The target is the phosphocarrier protein HPr from Bacillota: MQQFFYTVKDENGLHARPAGLLTQCAKACSSDIRIVKGEKSADAKRLFSVMALGVAVRDEIAFQIEGPDEEADCAKLKSFCEENF

The starting binder is an antibody Fv with these heavy and light variable domains: VH: EVQLLESGGGLVQPGGSLRLSCAASGFTSNDGVMMWVRQAPGKGLEWVSSIYGSGSRIFYADTVKGRFTISRDNSKNTLYLQMNSLRAEDTAVYYCARLDDEDEELHDYWGQGTLVTVSS VL: QSALTQPASVSGSPGQSITISCTGTSSNLGGGLKVSWYQQHPGKAPKLMIYDDSKRPSGVSNRFSGSKSGNTASLTISGLQAEDEADYYCSSLNISSEFVFGTGTKVTVL

Structure prediction before any mutation:
């Protein structure tokens, strides 16, 4: 399992545009990907579950990536986060 | 097996209030989005409000902001729309809807609609 | 809130293909925003026909197809049948996380 933390910079948090792009990125990955905020988590491939986390600006979230390609998928998701929110 | 059933519609005067209910059954999680969508007679669909998960995120159309409140009672698996300061332009059939994105597919569920008439 | 713009009506004969357009902006339809299409028969609730621009839910005929280019989405119905006569709405989740519906298109089968 690979894990990284990210602090959200987007003033609107993980709203529909970055959430939609994130879900698209996650669906292109072969790994199982979870986003964790506190005691809540969501499958990164499911847009409405991601939206339900209520991620706001300056929230710290964790990505948990598990699968045969987890290292490559982790690097891809890190770059995605830095570029998009 | 999955069902949404609206109730609480009726005739009300301008400035009045109504509370719509949507009883949900057959769902196994709160991961989706629930919403109210209205349709004035002979008109198109208009989104009113959405609530995500068990209530973590809520959105309103500008036309209802400050007058309507969406909420849910998770113990009763029921969605509500409290409508205050009603206007003639709020006259519509109000649908309760749910969108679930499980198994890499989007599933939609709709109630039958409940009519709200705002008239003097 | 801005509606997505659709033609008021489109008609075709049985067996023909028709296309319904849905026009928006970069803030409510374009870019990474995703479009859905709903069918509504008279007196009935809407039914999802297309999501994620071009995907069909299970149980929806492959005669229905969707596409998007720039700020315009399209629903195509091939092999038009009498039961396709209905109102059709495009929808999106805009950049403010608000759902937006199109103005609606009545499809008539002649």
């Amino acid at each position: 399992m690979q894990q990284f933390f990210y602090t959200v910079k987007d003033e609107n948090g993980l709203h529909a545009r970055p959430a939609g792009l994130l879900t698209q990125c996650a669906k292109a990955c072969s790994s199982d990907i979870r986003i964790v905020k506190g005691e809540k988590s969501a499958d990164a491939k499911r847009l409405f579950s991601v939206m339900a986390l209520g991620v706001a600006v300056r929230d710290e979230i964790a990505f948990q990536i598990e699968g045969p390609d987890e290292e490559a998928d982790c690097a891809k998701l890190k770059s995605f986060c830095e570029e998009n929110f | 097996e999955v069902q949404l059933l609206e109730s609480g519609g009726g005739l009300v005067q301008p400035g009045g209030s109504l509370r719509l209910s949507c009883a949900a059954s057959g769902f196994t999680s709160n991961d989706g989005v629930m919403m109210w969508v209205r349709q004035a007679p002979g008109k198109g669909l208009e989104w009113v409000s959405s609530i995500y998960g068990s209530g973590s995120r809520i959105f309103y159309a500008d036309t209802v902001k400050g007058r309507f409140t969406i909420s849910r009672d998770n113990s009763k698996n029921t969605l509500y729309l409290q409508m205050n300061s009603l206007r003639a332009e709020d006259t519509a059939v109000y649908y309760c809807a749910r969108l679930d994105d499980e198994d890499e597919e989007l599933h939609d569920y709709w109630g039958q609609g409940t009519l709200v008439t705002v008239s003097s | 809130q801005s509606a997505l713009t659709q033609p008021a009506s489109v008609s075709g004969s049985p067996g023909q293909s028709i296309t319904i357009s849905c026009t928006g902006t970069s803030s409510n339809l374009g870019g990474g925003l995703k479009v859905s299409w709903y069918q509504q028969h008279p007196g009935k609730a809407p039914k999802l026909m297309i999501y994620d621009d071009s995907k069909r839910p299970s149980g929806v005929s492959n005669r229905f197809s969707g596409s998007k280019s720039g700020n315009t989405a399209s629903l195509t119905i091939s092999g038009l049948q009498a039961e396709d006569e209905a109102d059709y709405y495009c929808s999106s989740l805009n950049i403010s996380s608000e759902f937006v519906f199109g103005t609606g298109t009545k499809v008539t089968v002649l």

The site on HPr is largely helical. It takes in Ala16, Arg17, Gly20, Gln24 and Lys27 on one side, and Leu47, Phe48, Ser49, Met51 and Ala52 on the other, bordered by loop residues such as His15, Lys45 and Arg46. The antibody meets it with its complementarity-determining regions, or CDRs.

Binder residues carry the prefix H: for the heavy chain or L: for the light chain, and target residues have no prefix. Numbering runs sequentially along each chain and follows no antibody scheme. All structures and binding outcomes here are computed estimates, and none has been measured. Each mutant is made from the best design so far and compared with it.

## Histidine at H:57

What does H:Arg57His do in CDR-H2? It is predicted to be neutral, so the starting design stays.

The arginine hydrogen-bonds to the backbone of Leu14, Met51 and Val55 and rests against Gly54. The shorter histidine keeps only the Gly54 contact. Losing these bonds might be expected to hurt, and the contacts do not explain why it does not.

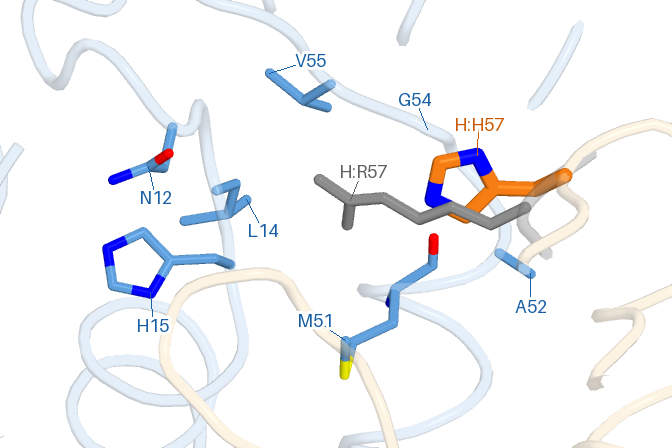
H:Arg57His is shown near Leu14, Met51, Gly54 and Val55, with the old side chain in gray, the new one in orange and target residues in blue. Here and below, any dashes link polar atoms that lie close in one sampled model; the description keeps to bonds found in a majority of the models.

## Serines at H:31 and H:102

What happens when H:Asp31Ser in CDR-H1 is paired with H:Glu102Ser in CDR-H3? Computed binding goes up, and this mutant becomes the best design so far.

H:Asp31 gives up a salt bridge with Arg46, and its replacement only grazes Ser49. Position H:102 stays at the fringe, near Arg46 and now Ser49. Next door, H:Asp101 gains a hydrogen bond to the Ser49 backbone, and the backbone of H:Asp103 gains one to Arg46, while H:Tyr52 loses contact with Phe48. Thinning a crowd of acidic side chains may let CDR-H3 settle more closely, though neither substitution can be credited alone.

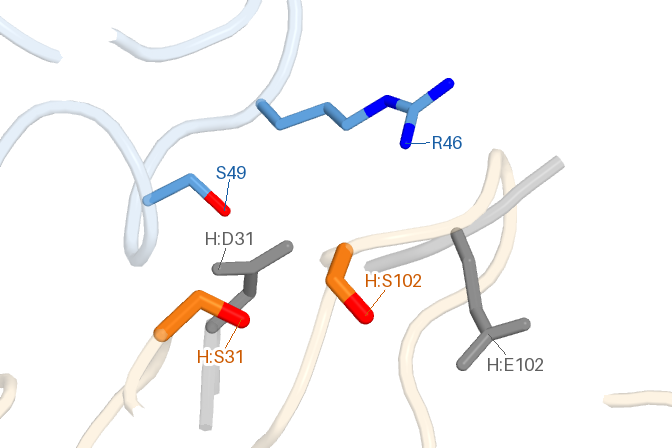
H:Asp31Ser and H:Glu102Ser are shown with Arg46 and Ser49.

## Isoleucine at H:99

How does H:Leu99Ile, near the start of CDR-H3, fare? Computed binding is essentially unchanged, and the leucine is kept.

Both side chains lie against the ring of Phe48. They have the same size and similar hydrophobicity, so this contact seems indifferent to where the side chain branches.

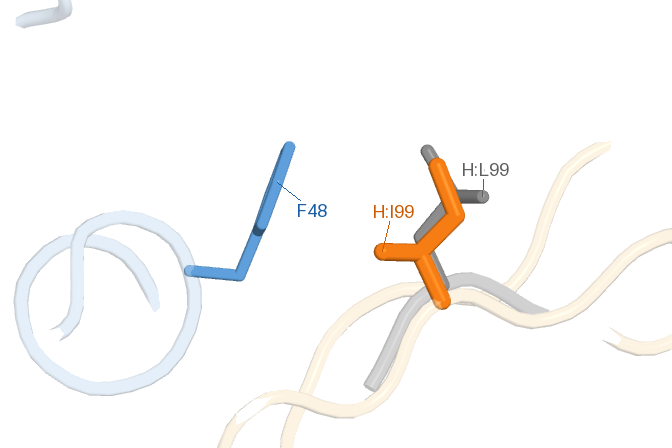
H:Leu99Ile is shown beside Phe48.

## Proline at H:99, tyrosine at L:27

What follows from H:Leu99Pro together with L:Ser27Tyr in CDR-L1? The pair is predicted to be deleterious and is dropped.

Proline still touches Phe48, but nearby H:Asp101 loses its hydrogen bonds to the Phe48 backbone and to both the backbone and side chain of Ser49. L:Ser27 only brushes Arg17, and the tyrosine finds no lasting partner. A new contact between L:Leu93 and Met51 does not make up the difference. Proline restricts the backbone and may bend CDR-H3 out of register, but the tyrosine could share the blame.

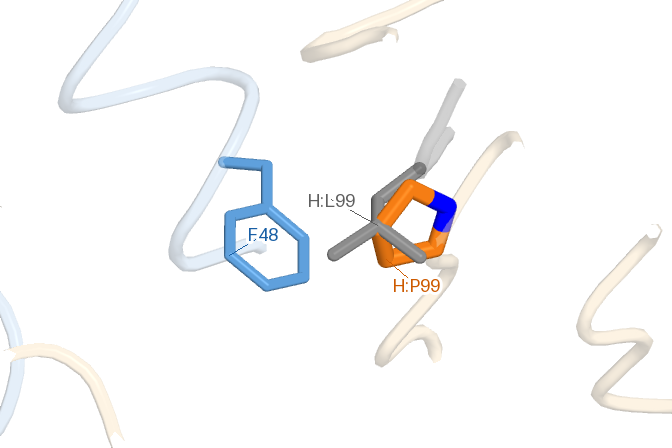
H:Leu99Pro is shown next to Phe48.

## Phenylalanine at H:101

What is the effect of H:Asp101Phe in CDR-H3? Computed binding goes down sharply, so the aspartate stays.

The aspartate lies against Arg46 and Phe48 and hydrogen-bonds to the backbone of Leu47, Phe48 and Ser49, as well as to the Ser49 side chain. These residues begin a helix, where exposed backbone NH groups suit a negatively charged cap. Phenylalanine touches Phe48 and bonds to Arg46 through its own backbone, but its ring cannot act as that cap, which probably explains the loss. H:Arg57, H:Asp103 and L:Ser97 each lose a hydrogen bond too, and a few new contacts elsewhere do not compensate.

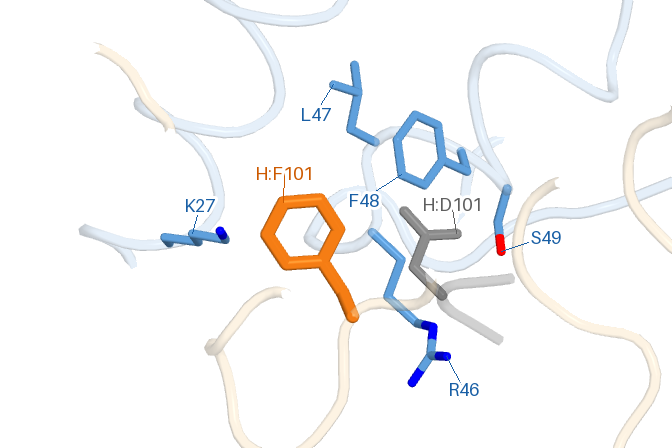
H:Asp101Phe is shown with Arg46, Leu47, Phe48 and Ser49.

## Serine at L:31

What does L:Gly31Ser bring to CDR-L1? It is predicted to be beneficial and is carried forward in the new best design so far.

The glycine has only a glancing contact with Arg17, whereas the serine hydrogen-bonds to it through the binder's backbone. Glycine has the same backbone groups, so the benefit is probably conformational: the less flexible serine may hold the loop where it can meet the arginine.

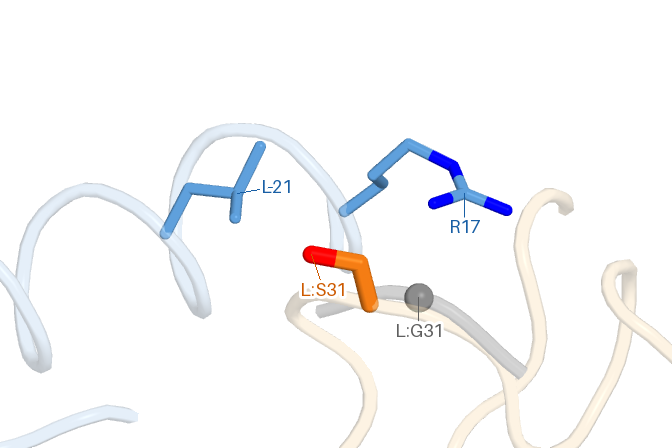
L:Gly31Ser is shown near Arg17 and Leu21.

## Leucine at H:101

How does the design respond to H:Asp101Leu? The mutant is far inferior by the score and is discarded.

The model cannot place it reliably on HPr, so there are no new contacts to read. Leucine is much closer to aspartate in shape than phenylalanine is, but it too has no side-chain oxygen to offer the backbone of Leu47, Phe48 and Ser49. Together, the two mutants suggest that polar chemistry matters here and that hydrophobic bulk cannot replace it.

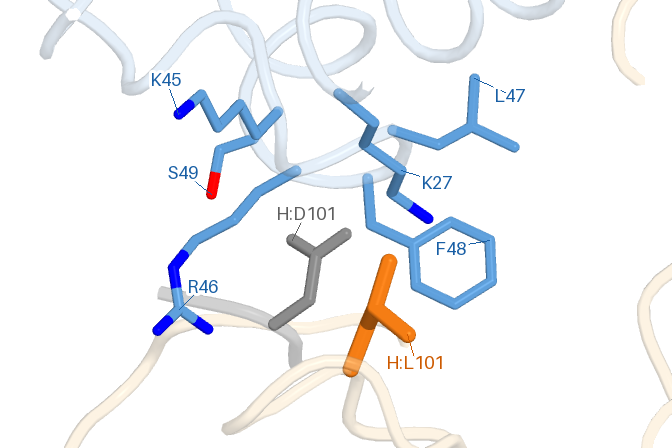
H:Asp101Leu is shown with Arg46, Leu47, Phe48 and Ser49.

## Isoleucine at H:99 again

What does H:Leu99Ile do now that L:Ser31 is present? It is again predicted to be neutral and is not adopted.

Isoleucine takes over the leucine's contact with Phe48, and H:Arg57 picks up a contact with Met51 to no evident effect. The agreement across two backgrounds supports the idea that either aliphatic side chain serves.

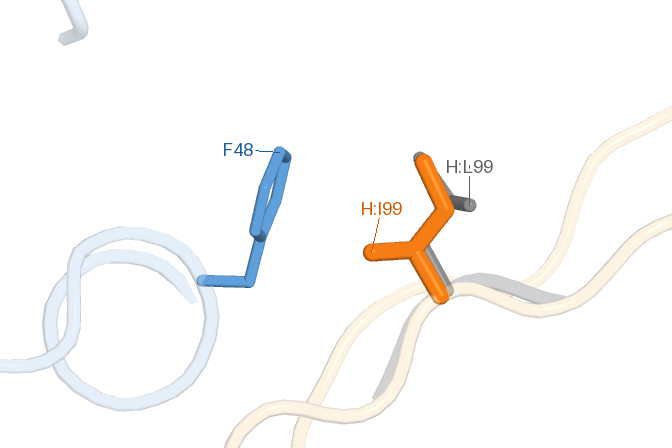
H:Leu99Ile is shown with Phe48.

## Arginine at H:52, asparagine at H:101

What comes of combining H:Tyr52Arg in CDR-H2 with H:Asp101Asn? The combination is predicted to be strongly deleterious, and neither substitution is kept.

No dependable arrangement of the complex emerges. Before the change, H:Tyr52 covers Met51 and Ala52, a nonpolar patch that seems a poor home for a charged arginine. Asparagine preserves the shape of H:Asp101 but removes its charge and turns one hydrogen-bond acceptor into a donor, which could weaken the helix cap. Either substitution, or both, may be responsible.

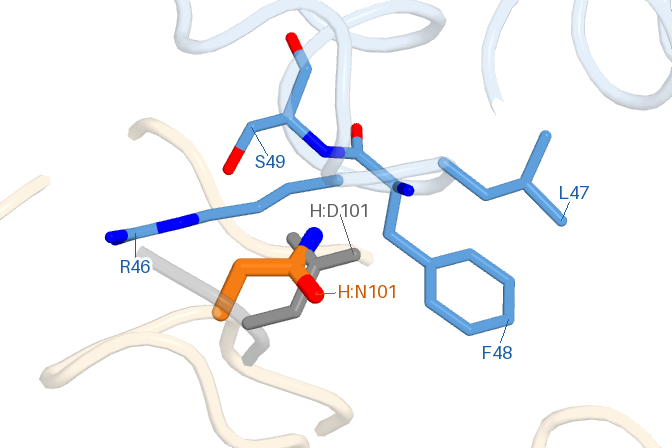
H:Asp101Asn is shown with Arg46, Leu47, Phe48 and Ser49, the mutant being laid onto the earlier design's pose.

## Aspartate at L:26, leucine at L:97

How do L:Ser26Asp in CDR-L1 and L:Ser97Leu in CDR-L3 fare together? Computed binding goes down, and both serines remain.

Locally the changes look attractive. L:Asp26 keeps the backbone hydrogen bond to Arg17 and adds a salt bridge, while L:Leu97 trades a hydrogen bond to the Ala16 backbone for contacts with His15, Ala16 and Met51. Across the interface, however, H:Asp101 loses both bonds to Ser49, and H:Arg57 loses its bond to Val55 while coming to touch Ala52. The bulkier leucine may nudge the target away from the heavy chain, though the two substitutions are not tested apart.

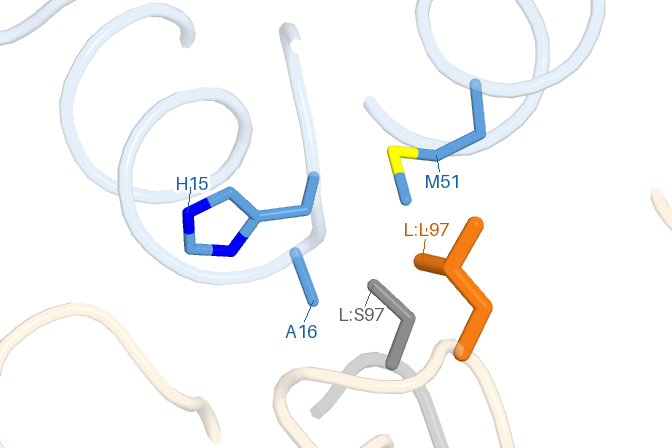
L:Ser97Leu is shown with His15, Ala16 and Met51.

## Glutamine at L:52, alanine at L:57

What results from L:Asp52Gln and L:Pro57Ala, both in CDR-L2? The mutant is superior by the score and becomes the best design so far.

L:Asp52 forms a salt bridge with Lys27. The longer, neutral glutamine hydrogen-bonds to Lys27 and also reaches the backbone of Lys45, linking two parts of the site. L:Lys34 gains a contact with Leu47, while the backbone of L:Ile95 loses a hydrogen bond to His15. Neither proline nor alanine at L:57 has a steady contact with HPr. Glutamine offers the more visible explanation, but an indirect effect of the alanine cannot be excluded.

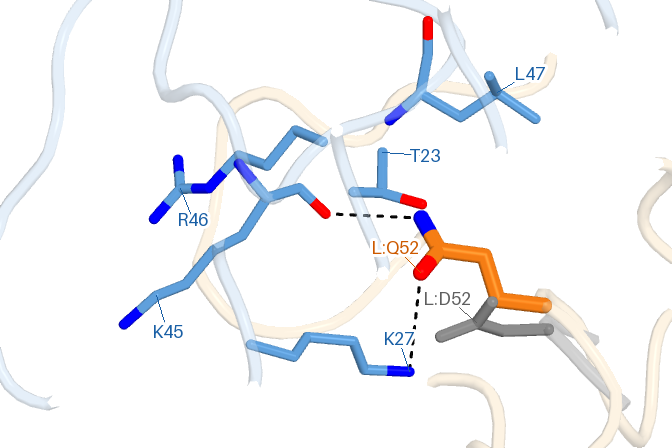
L:Asp52Gln is shown with Lys27, Lys45 and Leu47.

## Threonine at H:56, aspartate at L:52

What if H:Ser56Thr in CDR-H2 accompanies the reversion L:Gln52Asp? This is predicted to be deleterious, so H:Ser56 and L:Gln52 stay.

Threonine keeps the serine's hydrogen bond to the Ala52 backbone. The aspartate restores the salt bridge with Lys27 but gives up the bond to Lys45, and L:Lys34 no longer touches Leu47. This mirrors the previous mutant and fits a preference for glutamine, although the threonine's extra methyl group could also carry a cost.

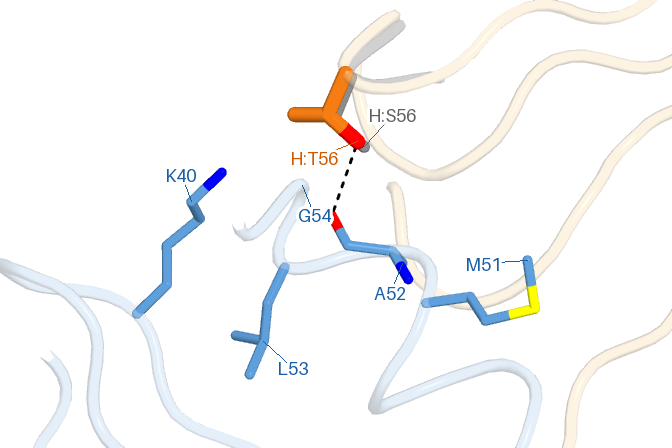
H:Ser56Thr is shown near Met51, Ala52, Leu53 and Gly54.

## Serine at H:101, proline at L:95

Where does H:Asp101Ser lead when joined by L:Ile95Pro in CDR-L3? Computed binding falls steeply, and the pair is set aside.

The modelled complex is too uncertain for its contacts to be read. Serine is polar, but one short, uncharged hydroxyl is unlikely to reproduce the aspartate's network from Leu47 to Ser49. Proline replaces an isoleucine that rests on Arg17 and may also reshape CDR-L3. The result agrees with the other H:101 mutants without isolating that position.

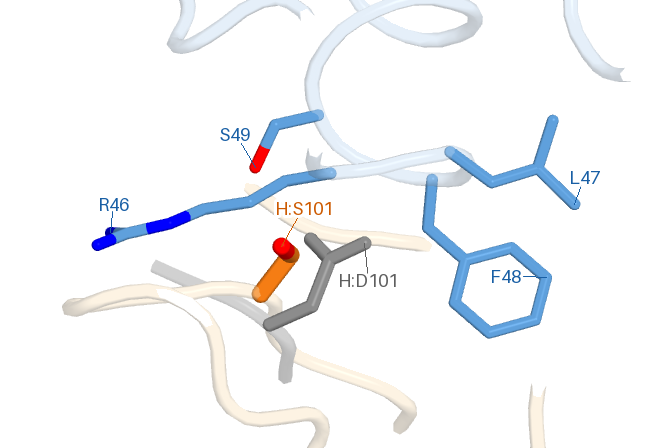
H:Asp101Ser is shown with Arg46, Leu47, Phe48 and Ser49, with the mutant overlaid on the earlier design's pose.

## Tyrosine at L:33

What does L:Leu33Tyr do in CDR-L1? It is predicted to be strongly deleterious, and the leucine is retained.

Both residues lie against Arg17, and aromatic rings often pair well with arginine. Here the neighboring L:Lys34 loses its close fit against Gln24, while L:Ile95 regains its backbone bond to His15. The larger ring may disturb the loop, but these modest contact changes do not account for so large a drop.

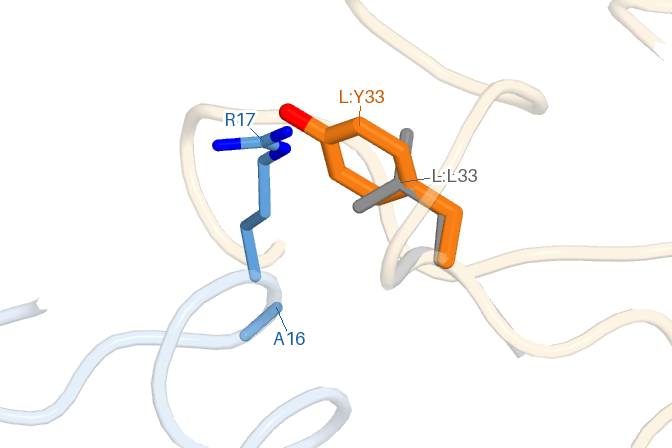
L:Leu33Tyr is shown beside Ala16 and Arg17.

## Aspartate at L:34

What is the result of the charge reversal L:Lys34Asp in CDR-L1? The mutant is inferior by the score and is not kept.

The lysine stretches across Gly20, Gln24 and Leu47 and hydrogen-bonds to Gln24. Aspartate only skims Gln24 and Lys27. An acid might seem a good match for a surface bearing Lys27, but this position appears to need the reach and nonpolar stem of the longer side chain.

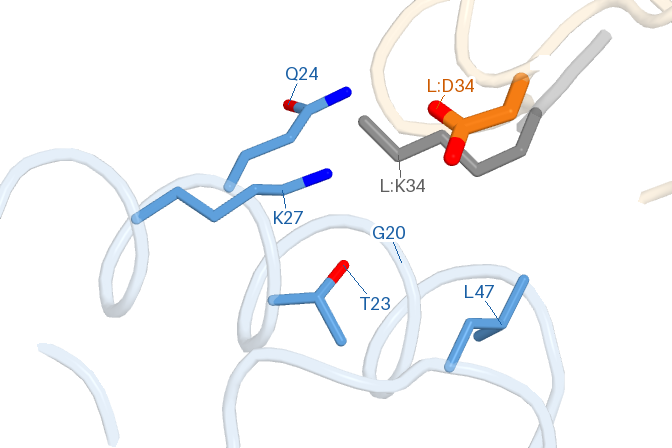
L:Lys34Asp is shown with Gly20, Gln24, Lys27 and Leu47.

## Lysine at H:102, aspartate at L:34

What happens when H:Ser102Lys is introduced along with L:Lys34Asp? Computed binding goes down by a large margin, and neither is adopted.

L:Asp34 again lacks the lysine's contacts, just grazing Gln24 and Leu47, while L:Ile95 recovers its bond to His15. H:Lys102 keeps the backbone hydrogen bond that the serine now makes to Arg46. Because the drop exceeds that of L:Lys34Asp alone, H:Lys102 seems to add its own cost, perhaps by bringing a positive charge near Arg46.

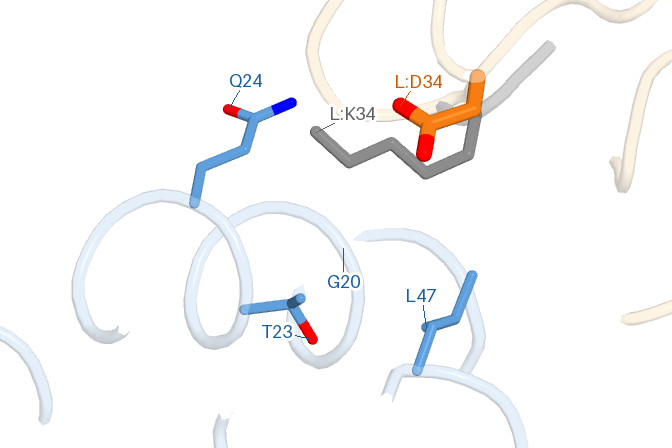
L:Lys34Asp is shown with Gly20, Thr23, Gln24 and Leu47.

## Glycine at H:103, aspartate at L:34

And how does L:Lys34Asp fare with H:Asp103Gly in CDR-H3? The pair is predicted to be deleterious, leaving the best design so far unchanged.

Glycine preserves the hydrogen bond from H:103 to Arg46, which uses only the binder's backbone, and L:Ile95 again bonds to His15. This time L:Asp34 does hydrogen-bond to Gln24, yet it still lacks the lysine's packing against Gly20, Gln24 and Leu47. The outcome resembles that of L:Lys34Asp alone, suggesting that the hydrogen bond is not enough and that the glycine changes little.

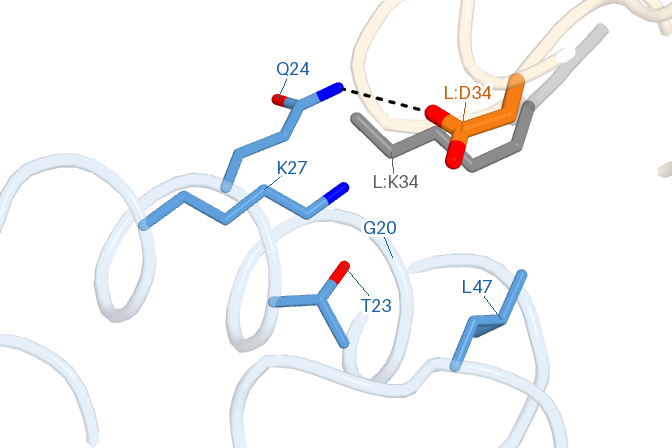
L:Lys34Asp is shown near Gly20, Thr23, Gln24, Lys27 and Leu47.

## What HPr wants from a binder

The best design overall carries H:Asp31Ser, H:Glu102Ser, L:Gly31Ser, L:Asp52Gln and L:Pro57Ala. It is far superior to the start by the score, and its interface is predicted with confidence.

Its sequences are: VH: EVQLLESGGGLVQPGGSLRLSCAASGFTSNSGVMMWVRQAPGKGLEWVSSIYGSGSRIFYADTVKGRFTISRDNSKNTLYLQMNSLRAEDTAVYYCARLDDSDEELHDYWGQGTLVTVSS VL: QSALTQPASVSGSPGQSITISCTGTSSNLGSGLKVSWYQQHPGKAPKLMIYQDSKRASGVSNRFSGSKSGNTASLTISGLQAEDEADYYCSSLNISSEFVFGTGTKVTVL

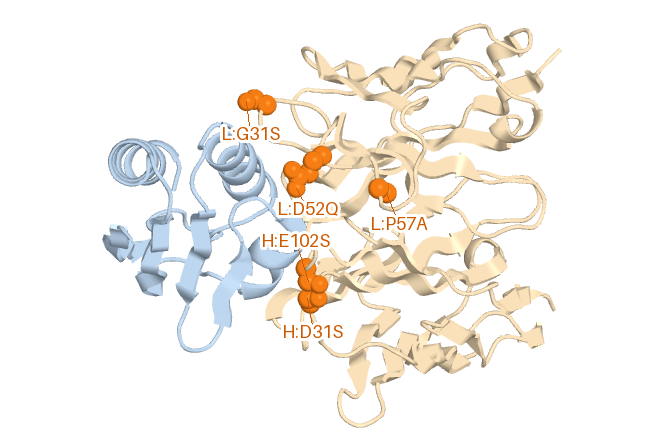
The whole final complex is shown with the target in pale blue, the binder in pale orange and the side chains that differ from the start as orange spheres.

Above all, the predictions favor aspartate at H:101, where it appears to cap the helix at Leu47, Phe48 and Ser49. Beside it, Phe48 is enclosed by the hydrophobic side chains of H:Val33, H:Tyr52, H:Leu99, H:Leu106 and L:Phe99, with isoleucine serving equally at H:99. Near Arg46, they favor the pair of small, neutral serines at H:31 and H:102, with the CDR-H3 backbone supplying hydrogen bonds. H:57 accepts either arginine or histidine.

On the light chain, they favor serine at L:31 and leucine at L:33 against Arg17, and the long lysine at L:34 across Gly20, Gln24 and Leu47. Glutamine at L:52, introduced with alanine at L:57, appears well suited to spanning Lys27 and the Lys45 backbone.

They argue against hydrophobic replacements at H:101, tyrosine at L:33, aspartate at L:34 and probably lysine at H:102. Proline at H:99 or L:95, arginine at H:52 and leucine at L:97 call for caution, though each is seen only alongside another substitution. Although the site is rich in arginine and lysine, extra salt bridges do not reliably raise computed binding. The favored designs keep the hydrogen bonds around H:Asp101 intact and preserve close packing on either side of them.